The binder covers a surface built mostly from β-strands of a DUF4625 domain-containing protein from Chitinophagaceae. Histidines and glutamates crowd one side of this surface, while lysines, isoleucines and small residues line the other. The binder is a nanobody, numbered sequentially along its chain rather than by an antibody scheme. Every structure and binding effect described here is computed, not measured.

Target sequence: MKSFLFLLACVVMVSCSEKENNDKEAPVVTLSSPTNNQVVSPGELRVKGMVTDNSYISQIHVEVHNAANAEVLHVHIHPTSKSYALDQPVMLQAGVKYKIKVIVDDPSANTTIAQVDISCN

Starting binder: EVQLVESGGGLVQAGGSLRLSCAASGSDSSSYWQRWYRQAPGKQRELVASIYSSGSTEYVDSVKGRFTISRDNAENTLYLQMNSLKPEDTAVYYCWDLRWTDDGTHYWGQGTQVTVSS

Predicted structure:
Amino acid sequence: MKSFLFLLACVVMVSCSEKENNDKEAPVVTLSSPTNNQVVSPGELRVKGMVTDNSYISQIHVEVHNAANAEVLHVHIHPTSKSYALDQPVMLQAGVKYKIKVIVDDPSANTTIAQVDISCN
Amino acid sequence: EVQLVESGGGLVQAGGSLRLSCAASGSDSSSYWQRWYRQAPGKQRELVASIYSSGSTEYVDSVKGRFTISRDNAENTLYLQMNSLKPEDTAVYYCWDLRWTDDGTHYWGQGTQVTVSS
């Protein structure tokens, strides 16, 4: 607790309130492929994007569900870096609609979610 | 809008048990992922346990074998069973709920204090 008590000095201990530790920026997720509502061919689709964080990325989940909410893919990635180039294959069936989620956490309990829906011919 | 209300925290001696509950209200959608986090004094909030849409679970190593996350979808309630509590488990415990929505909406509870005395 000694590091907390310097809050009365209000600066040099870098901890004035509980929110200082929670003010770190959330991760940024930018999906480049697929795009929302894209119609794709059956077979292998590659989920591509860029994930960044000002401190580091603690984990990335790529989850794919079909229209009945059955899990098609759940991948857990621990990059331990400030950036990660996502390139995740998933096998898709003809005639099925999918929801793709990329869920990213940093060490400060910030979470960012990117989501796209797709249809497979 | 979802509201999350935690309960079940309190003071307990080391080796004891507590069961935390998190009741969700105010939404027509169901939960996708649910988690418990904790924040000890002077520390960052940390992930304790997750339950995923499939029902599978994950835990931080320090609580494996002692803590169990579960949910009752009919009651819209998430649980954390905490056994063999240690003073190091002292923290404010928060539930976290990611909804089945297309915008990735998630919510935090207000927290419940757990204090484990030696």

Each round makes its substitutions in the running best, initially the starting binder, and is judged against it.

## Round 1: Y32S

Binder Y32, in CDR1, hydrogen-bonds to target E63 and rests against H65 and K101. With Y32S, predicted binding goes down. Serine only grazes E63, probably because it lacks the reach and surface of the ring. The tyrosine stays.

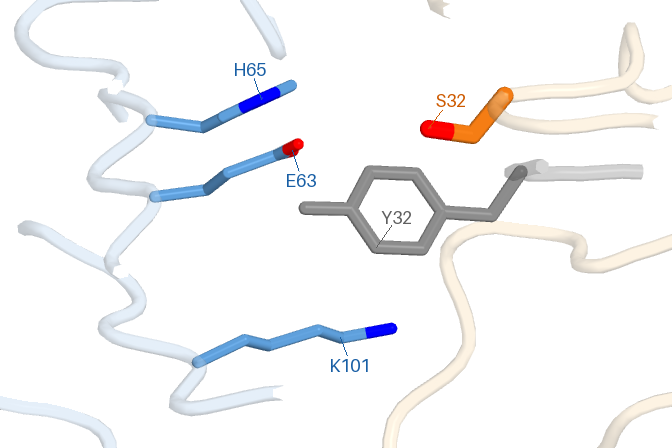
Y32S beside target E63, H65 and K101, with the old side chain gray, the new one orange and target residues blue. Dashes in these pictures mark polar contacts in a single prediction; some don't hold up in repeat predictions, and the text doesn't count them.

## Round 2: G104D

Binder G104, in CDR3, makes only glancing contact with target I113. Once G104D is introduced, the design is predicted to bind more tightly. Aspartate lies against I113, and binder W100 gains contact with target E63 and K99, although some hydrogen bonds elsewhere are lost. With no salt bridge formed, added surface or a less flexible loop is the likely benefit. This becomes the running best.

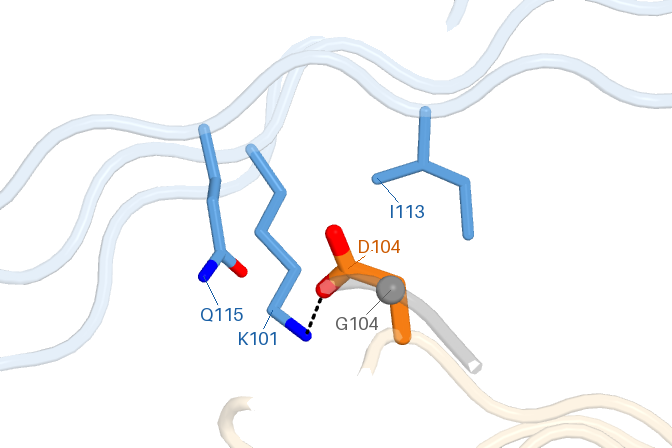
G104D with target K101, I113 and Q115.

## Round 3: Y52W, S56R and W100F

In CDR2, binder Y52 hydrogen-bonds to target H61 and lies against H61 and H74, while S56 has no lasting partner. In CDR3, W100 covers target E63, H65, K99 and K101. Under these substitutions, predicted affinity falls sharply. The binder cannot be placed reliably, leaving no contacts to explain the loss, and the set is dropped.

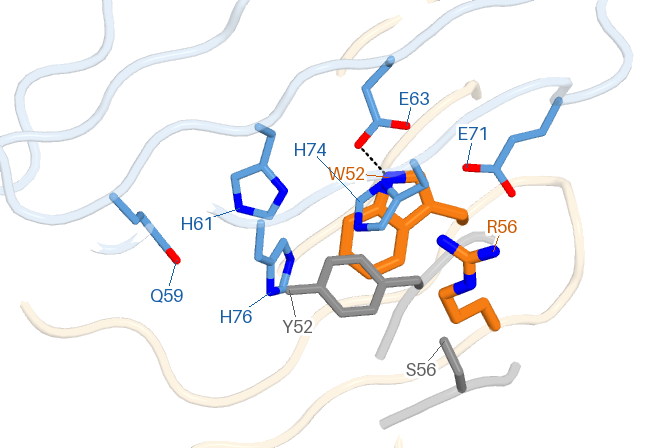
Y52W and S56R with target Q59, H61, E63, E71, H74 and H76.

## Round 4: Y52W and W100F

The same aromatic residues change, Y52 at target H61 and H74 and W100 at the stretch from E63 to K101, while binder S56 stays. Were the binder to take on this pair, the expected result would be a large loss of binding. Its placement is again uncertain, so the arginine is not needed for the damage. Neither substitution is kept.

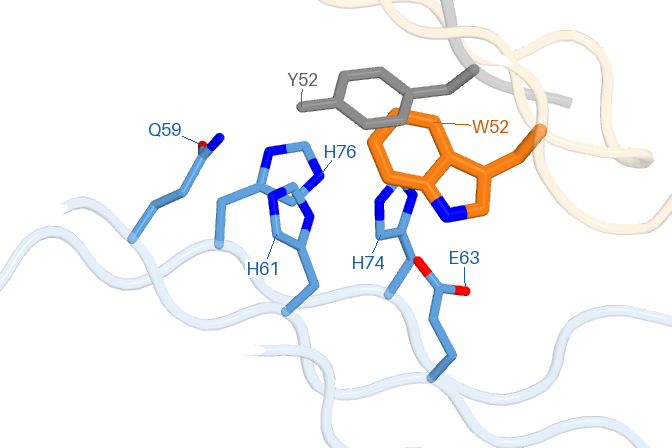
Y52W with target Q59, H61, E63, H74 and H76.

## Round 5: Y52W

Here only binder Y52, the partner of target H61 and H74, is replaced. Predicted binding drops steeply. Tryptophan touches both histidines, but its hydrogen bond goes to H74 instead of H61, and binder W33 loses its packing against target E63. The larger ring may disturb its neighbor. The running best is unchanged.

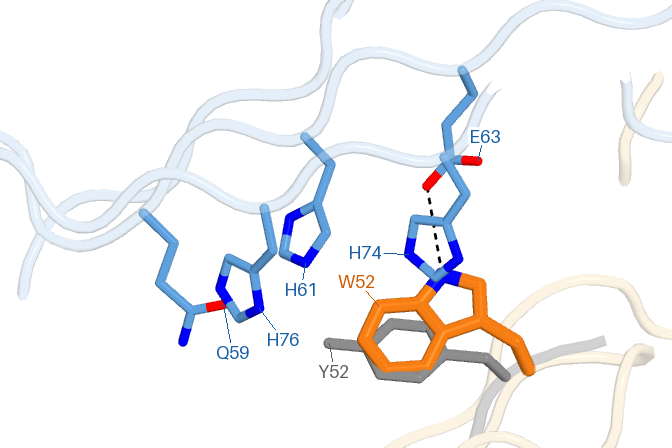
Y52W alone, with target Q59, H61, E63, H74 and H76.

## Round 6: Y52W and S56R

Binder Y52 again gives up its place on target H61 and H74, and the unengaged S56 changes with it. Once both substitutions are in, modelled binding is neither tighter nor weaker. W52 hydrogen-bonds to target E63, while R56 forms a salt bridge with E71 and leans on H74.

Comparison with round 5 shows that arginine offsets the cost of W52, plausibly through that charge pairing. Comparison with round 3 shows that W100F is harmful in this setting. The pair is not carried forward.

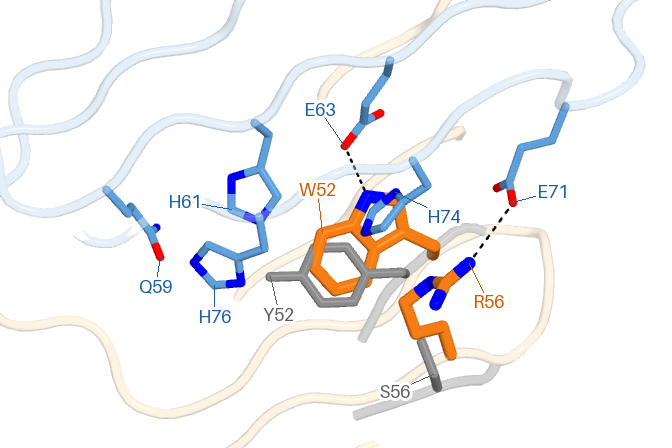
Y52W and S56R with target Q59, H61, E63, E71, H74 and H76.

## Round 7: Y52S, E58Q and T101M

Binder Y52 engages target H61 and H74, binder E58 hydrogen-bonds to H76, and binder T101 makes a backbone hydrogen bond with target K101. Under these substitutions, computed affinity goes down sharply. No dependable arrangement of the complex emerges. Stripping a ring and a charge from beside the histidines could be responsible, but the effects cannot be separated. All are discarded.

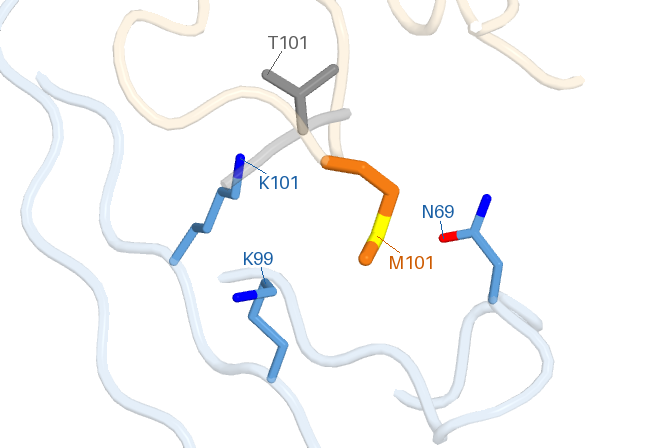
T101M with target N69, K99 and K101.

## Round 8: Y32I and S53T

Binder Y32 now hydrogen-bonds to target E63, H65 and E71, and binder S53, in CDR2, bonds to E71. Adopting Y32I and S53T would bring a large predicted loss of binding. Isoleucine merely brushes target N69, and threonine settles against H65 without the bond to E71. Losing these polar links is a likely cause, and the running best stands.

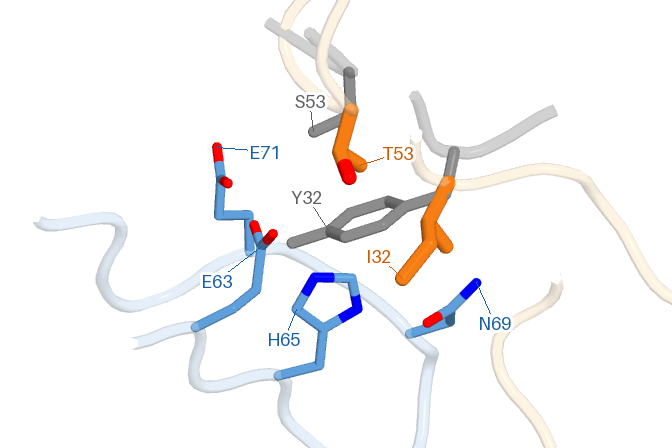
Y32I and S53T with target E63, H65, N69 and E71.

## Round 9: D104P and H106Q

In CDR3, binder D104 rests on target I113, and H106 scarcely reaches T111. With D104P and H106Q, predicted binding goes up. Proline keeps the I113 contact, while glutamine hydrogen-bonds to the backbone of T111 and lies along T111 and I113. Binder Y32 also gains a bond to target K101, though W100 leaves E63, H65 and K99.

Proline may stiffen the loop while glutamine fastens it to the strand, but neither is tested alone. Both enter the running best.

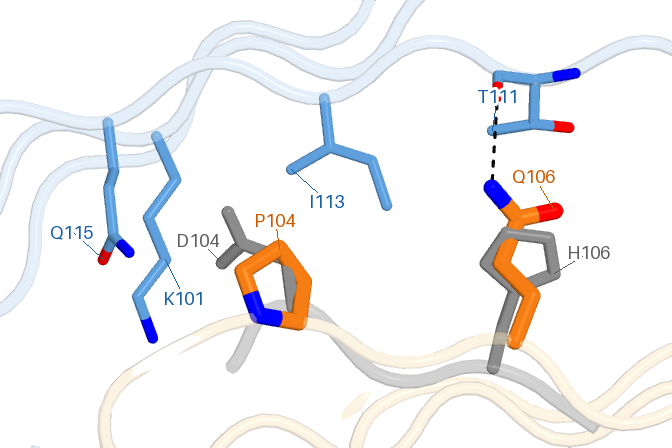
D104P and H106Q with target K101, T111, I113 and Q115.

## Round 10: Y32N, S53N and S54G

Binder Y32 bonds to target E63 and K101 and touches H65. Binder S53 and S54 sit loosely near target E71. Once these substitutions are introduced, the design is expected to bind much more weakly. N32 and G54 find no stable partner, N53 remains peripheral, and binder W100 loses target I113 and Q115. The missing tyrosine is a plausible cause, given round 1. The set is dropped.

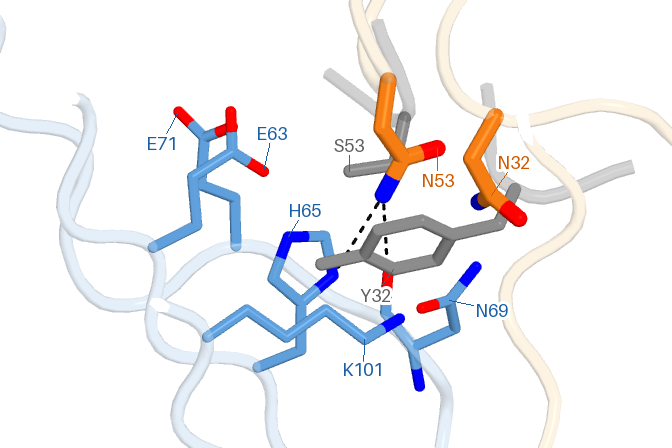
Y32N and S53N with target E63, H65, N69, E71 and K101.

## Round 11: Y32F and E58Y

The hydroxyl of binder Y32 links target E63 and K101, and binder E58 bonds to and touches H76. Under Y32F and E58Y, predicted affinity falls a long way. Phenylalanine still contacts E63 and H65 but cannot make the hydrogen bonds. Y58 holds nothing steadily, and binder Y52 loses its bond to target H61. Aromatic bulk apparently cannot replace this polar network, though either substitution could dominate. Neither is kept.

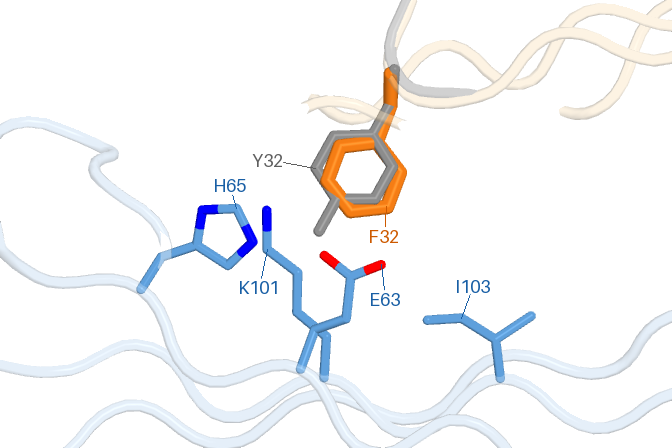
Y32F with target E63, H65, K101 and I103.

## Round 12: W33L, Q34T and D103G

In CDR1, binder W33 covers target H61, E63 and I103 and hydrogen-bonds to E63, while Q34 has no regular contact. Binder D103, in CDR3, just reaches target Q115. Were the binder to take on these substitutions, a large loss of binding would be expected. The complex is too uncertain to reveal which change matters, and the running best remains.

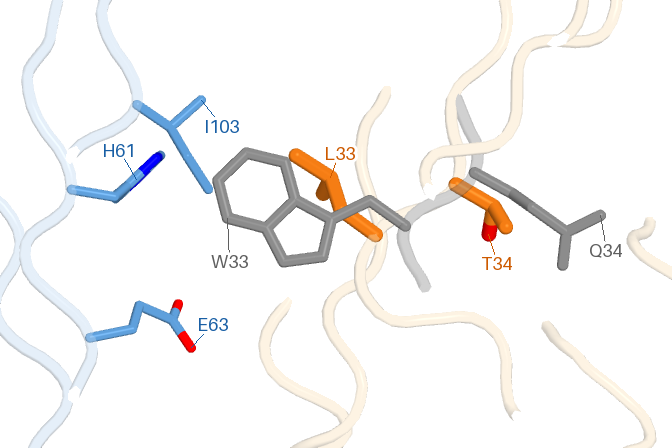
W33L and Q34T with target H61, E63 and I103.

## Round 13: Y32L, D103Q and P104T

Binder Y32 spans target E63, H65 and K101, binder D103 skims Q115, and P104 rests on I113. With these replaced, predicted binding goes down steeply. Leucine touches E63 and K101 without hydrogen bonds, Q103 makes a backbone bond with K101, and threonine retains I113. Gains elsewhere are accompanied by lost packing at target A109, T111 and I103. The absent hydroxyl or a looser loop may be to blame, and the set is discarded.

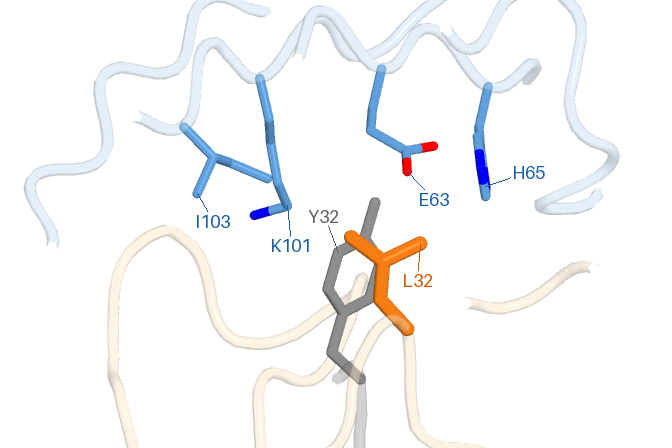
Y32L with target E63, H65, K101 and I103.

## Round 14: S53E and P104A

Binder S53 lightly touches target H65 and E71, and P104 sits against I113. Once S53E and P104A are introduced, the design becomes a far weaker binder in the prediction. Alanine keeps I113, but E53 lies close to target E63 and E71. The binder shifts, breaking the bonds from its Y32 to target K101 and its W100 to Q115. Repulsion between carboxylates is a likely contributor. Both substitutions are dropped.

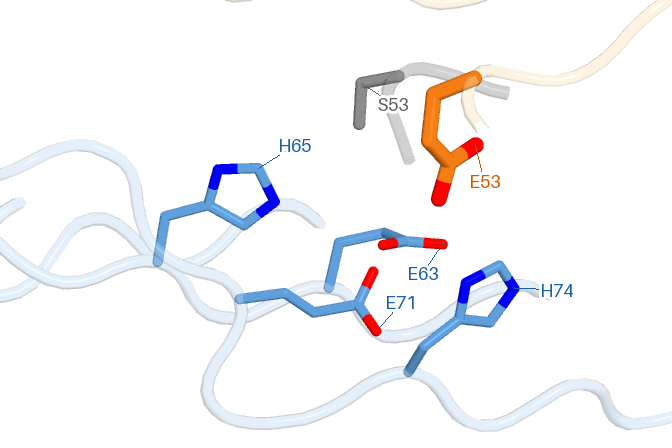
S53E with target E63, H65, E71 and H74.

## Round 15: Y52W

Binder Y52, still bonded to target H61 and touching H74, is replaced in a design that now carries P104 and Q106. Under Y52W, computed affinity drops sharply. No trustworthy placement is found, so contacts offer no explanation, but the result agrees with round 5. The running best is retained.

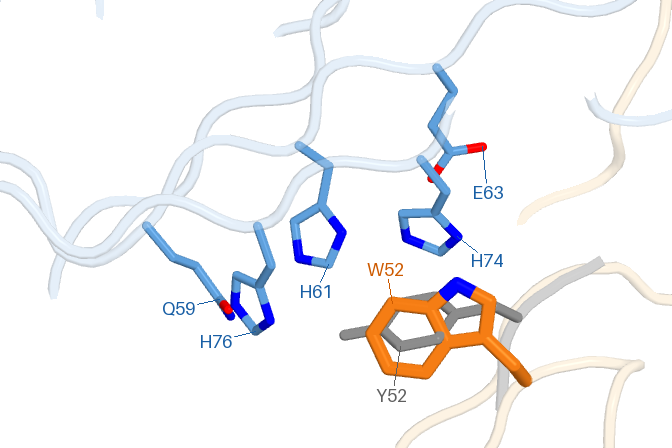
Y52W with target Q59, H61, E63, H74 and H76.

## Round 16: R35K and W96H

Binder R35, in CDR1, forms a salt bridge with target D105, and W96, in CDR3, lies against T111. Taking on R35K and W96H would mean a large predicted loss of binding. The binder's position is unresolved. Lysine keeps the charge but lacks arginine's forked hydrogen-bonding group, and histidine offers less surface than tryptophan, so either could matter. Neither is carried forward.

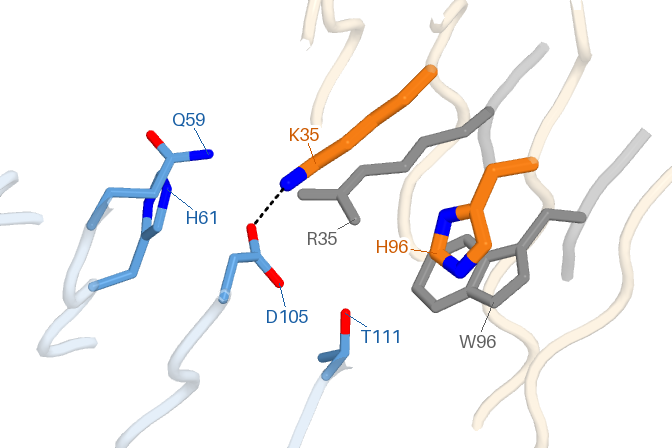
R35K and W96H with target Q59, H61, D105 and T111.

## Round 17: W33L, Y52W and S56R

Binder W33 covers target H61, E63 and I103, Y52 engages H61 and H74, and S56 has no steady partner. With these substitutions, predicted binding goes up. Leucine only grazes I103, while W52 spreads across H61, E63 and H74 and supplies the hydrogen bond to E63 that W33 made. R56 pairs with target E71 and touches H74. Binder E58 gains a bond to H61, and R35 a bond to T111.

A smaller residue at 33 may make room for tryptophan at 52. This is not isolated, because round 6 used a different CDR3. The combination becomes the running best.

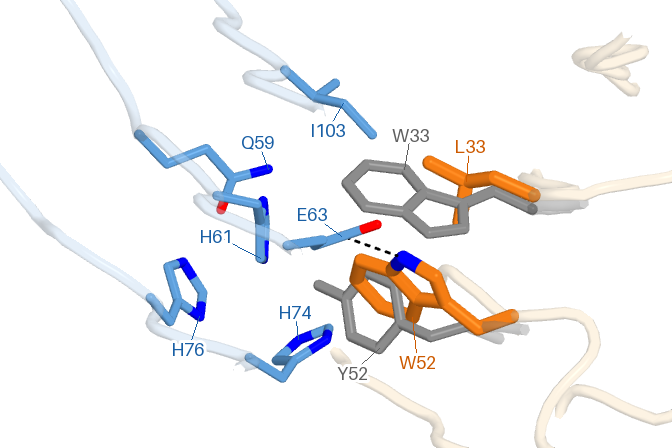
Y52W and W33L with target Q59, H61, E63, H74, H76 and I103.

## Round 18: Y32D and R56G

Binder Y32 bonds to target E63 and touches H65 and K101, while R56 holds E71 and H74. Once Y32D and R56G are introduced, the design is predicted to bind far more weakly. Aspartate forms a salt bridge with K101 but sits near the like charge of E63. Glycine gives up the arginine's contacts, and binder W52 loses its bond to E63. Both substitutions probably contribute, and neither is kept.

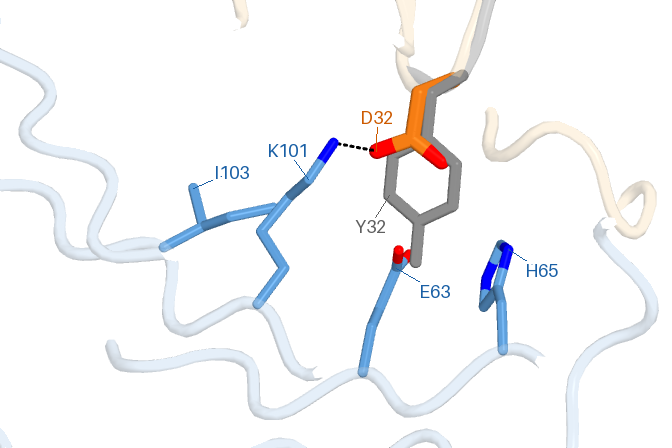
Y32D with target E63, H65, K101 and I103, the old binder superimposed on the new pose.

## The resulting design

The overall best comes from round 17 and carries W33L, Y52W, S56R, G104P and H106Q relative to the start. It is predicted to bind far better than the starting binder, and its interface is modelled with confidence.

Final binder: EVQLVESGGGLVQAGGSLRLSCAASGSDSSSYLQRWYRQAPGKQRELVASIWSSGRTEYVDSVKGRFTISRDNAENTLYLQMNSLKPEDTAVYYCWDLRWTDDPTQYWGQGTQVTVSS

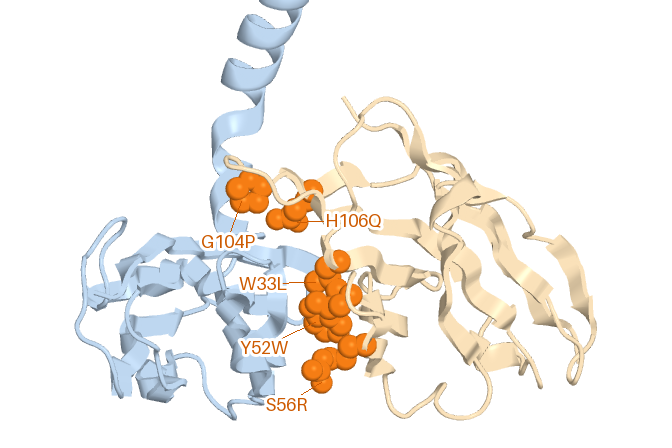
The whole final complex, with the target pale blue, the binder pale orange and side chains that differ from the start as orange spheres.

## What this target wants

On the histidine and glutamate side, the predictions favor large side chains that both pack and hydrogen-bond. Binder position 32 suits tyrosine, which spans target E63, H65 and K101, and every variant replacing it fares worse. Tryptophan at 52 covers H61, E63 and H74, but is part of a gain only alongside leucine at 33 and arginine at 56, the partner of target E71. Glutamate at 58 bonds to target H61 and H76.

On the other side, they favor a close-fitting CDR3. Binder W96, L98, W100 and P104 cover target T111, I113, Q115 and their neighbors, and Q106 bonds to the T111 backbone. Binder R35 supplies a positive partner for target D105, while framework Y37, Q44 and R45 meet the target around S108 and A109.

The predictions argue against introducing W52 alone, shrinking W100 to phenylalanine, or replacing R35 and W96 together. With less certainty, since other substitutions accompany them, they also disfavor acidic residues at binder positions 32 and 53, next to the target's glutamates.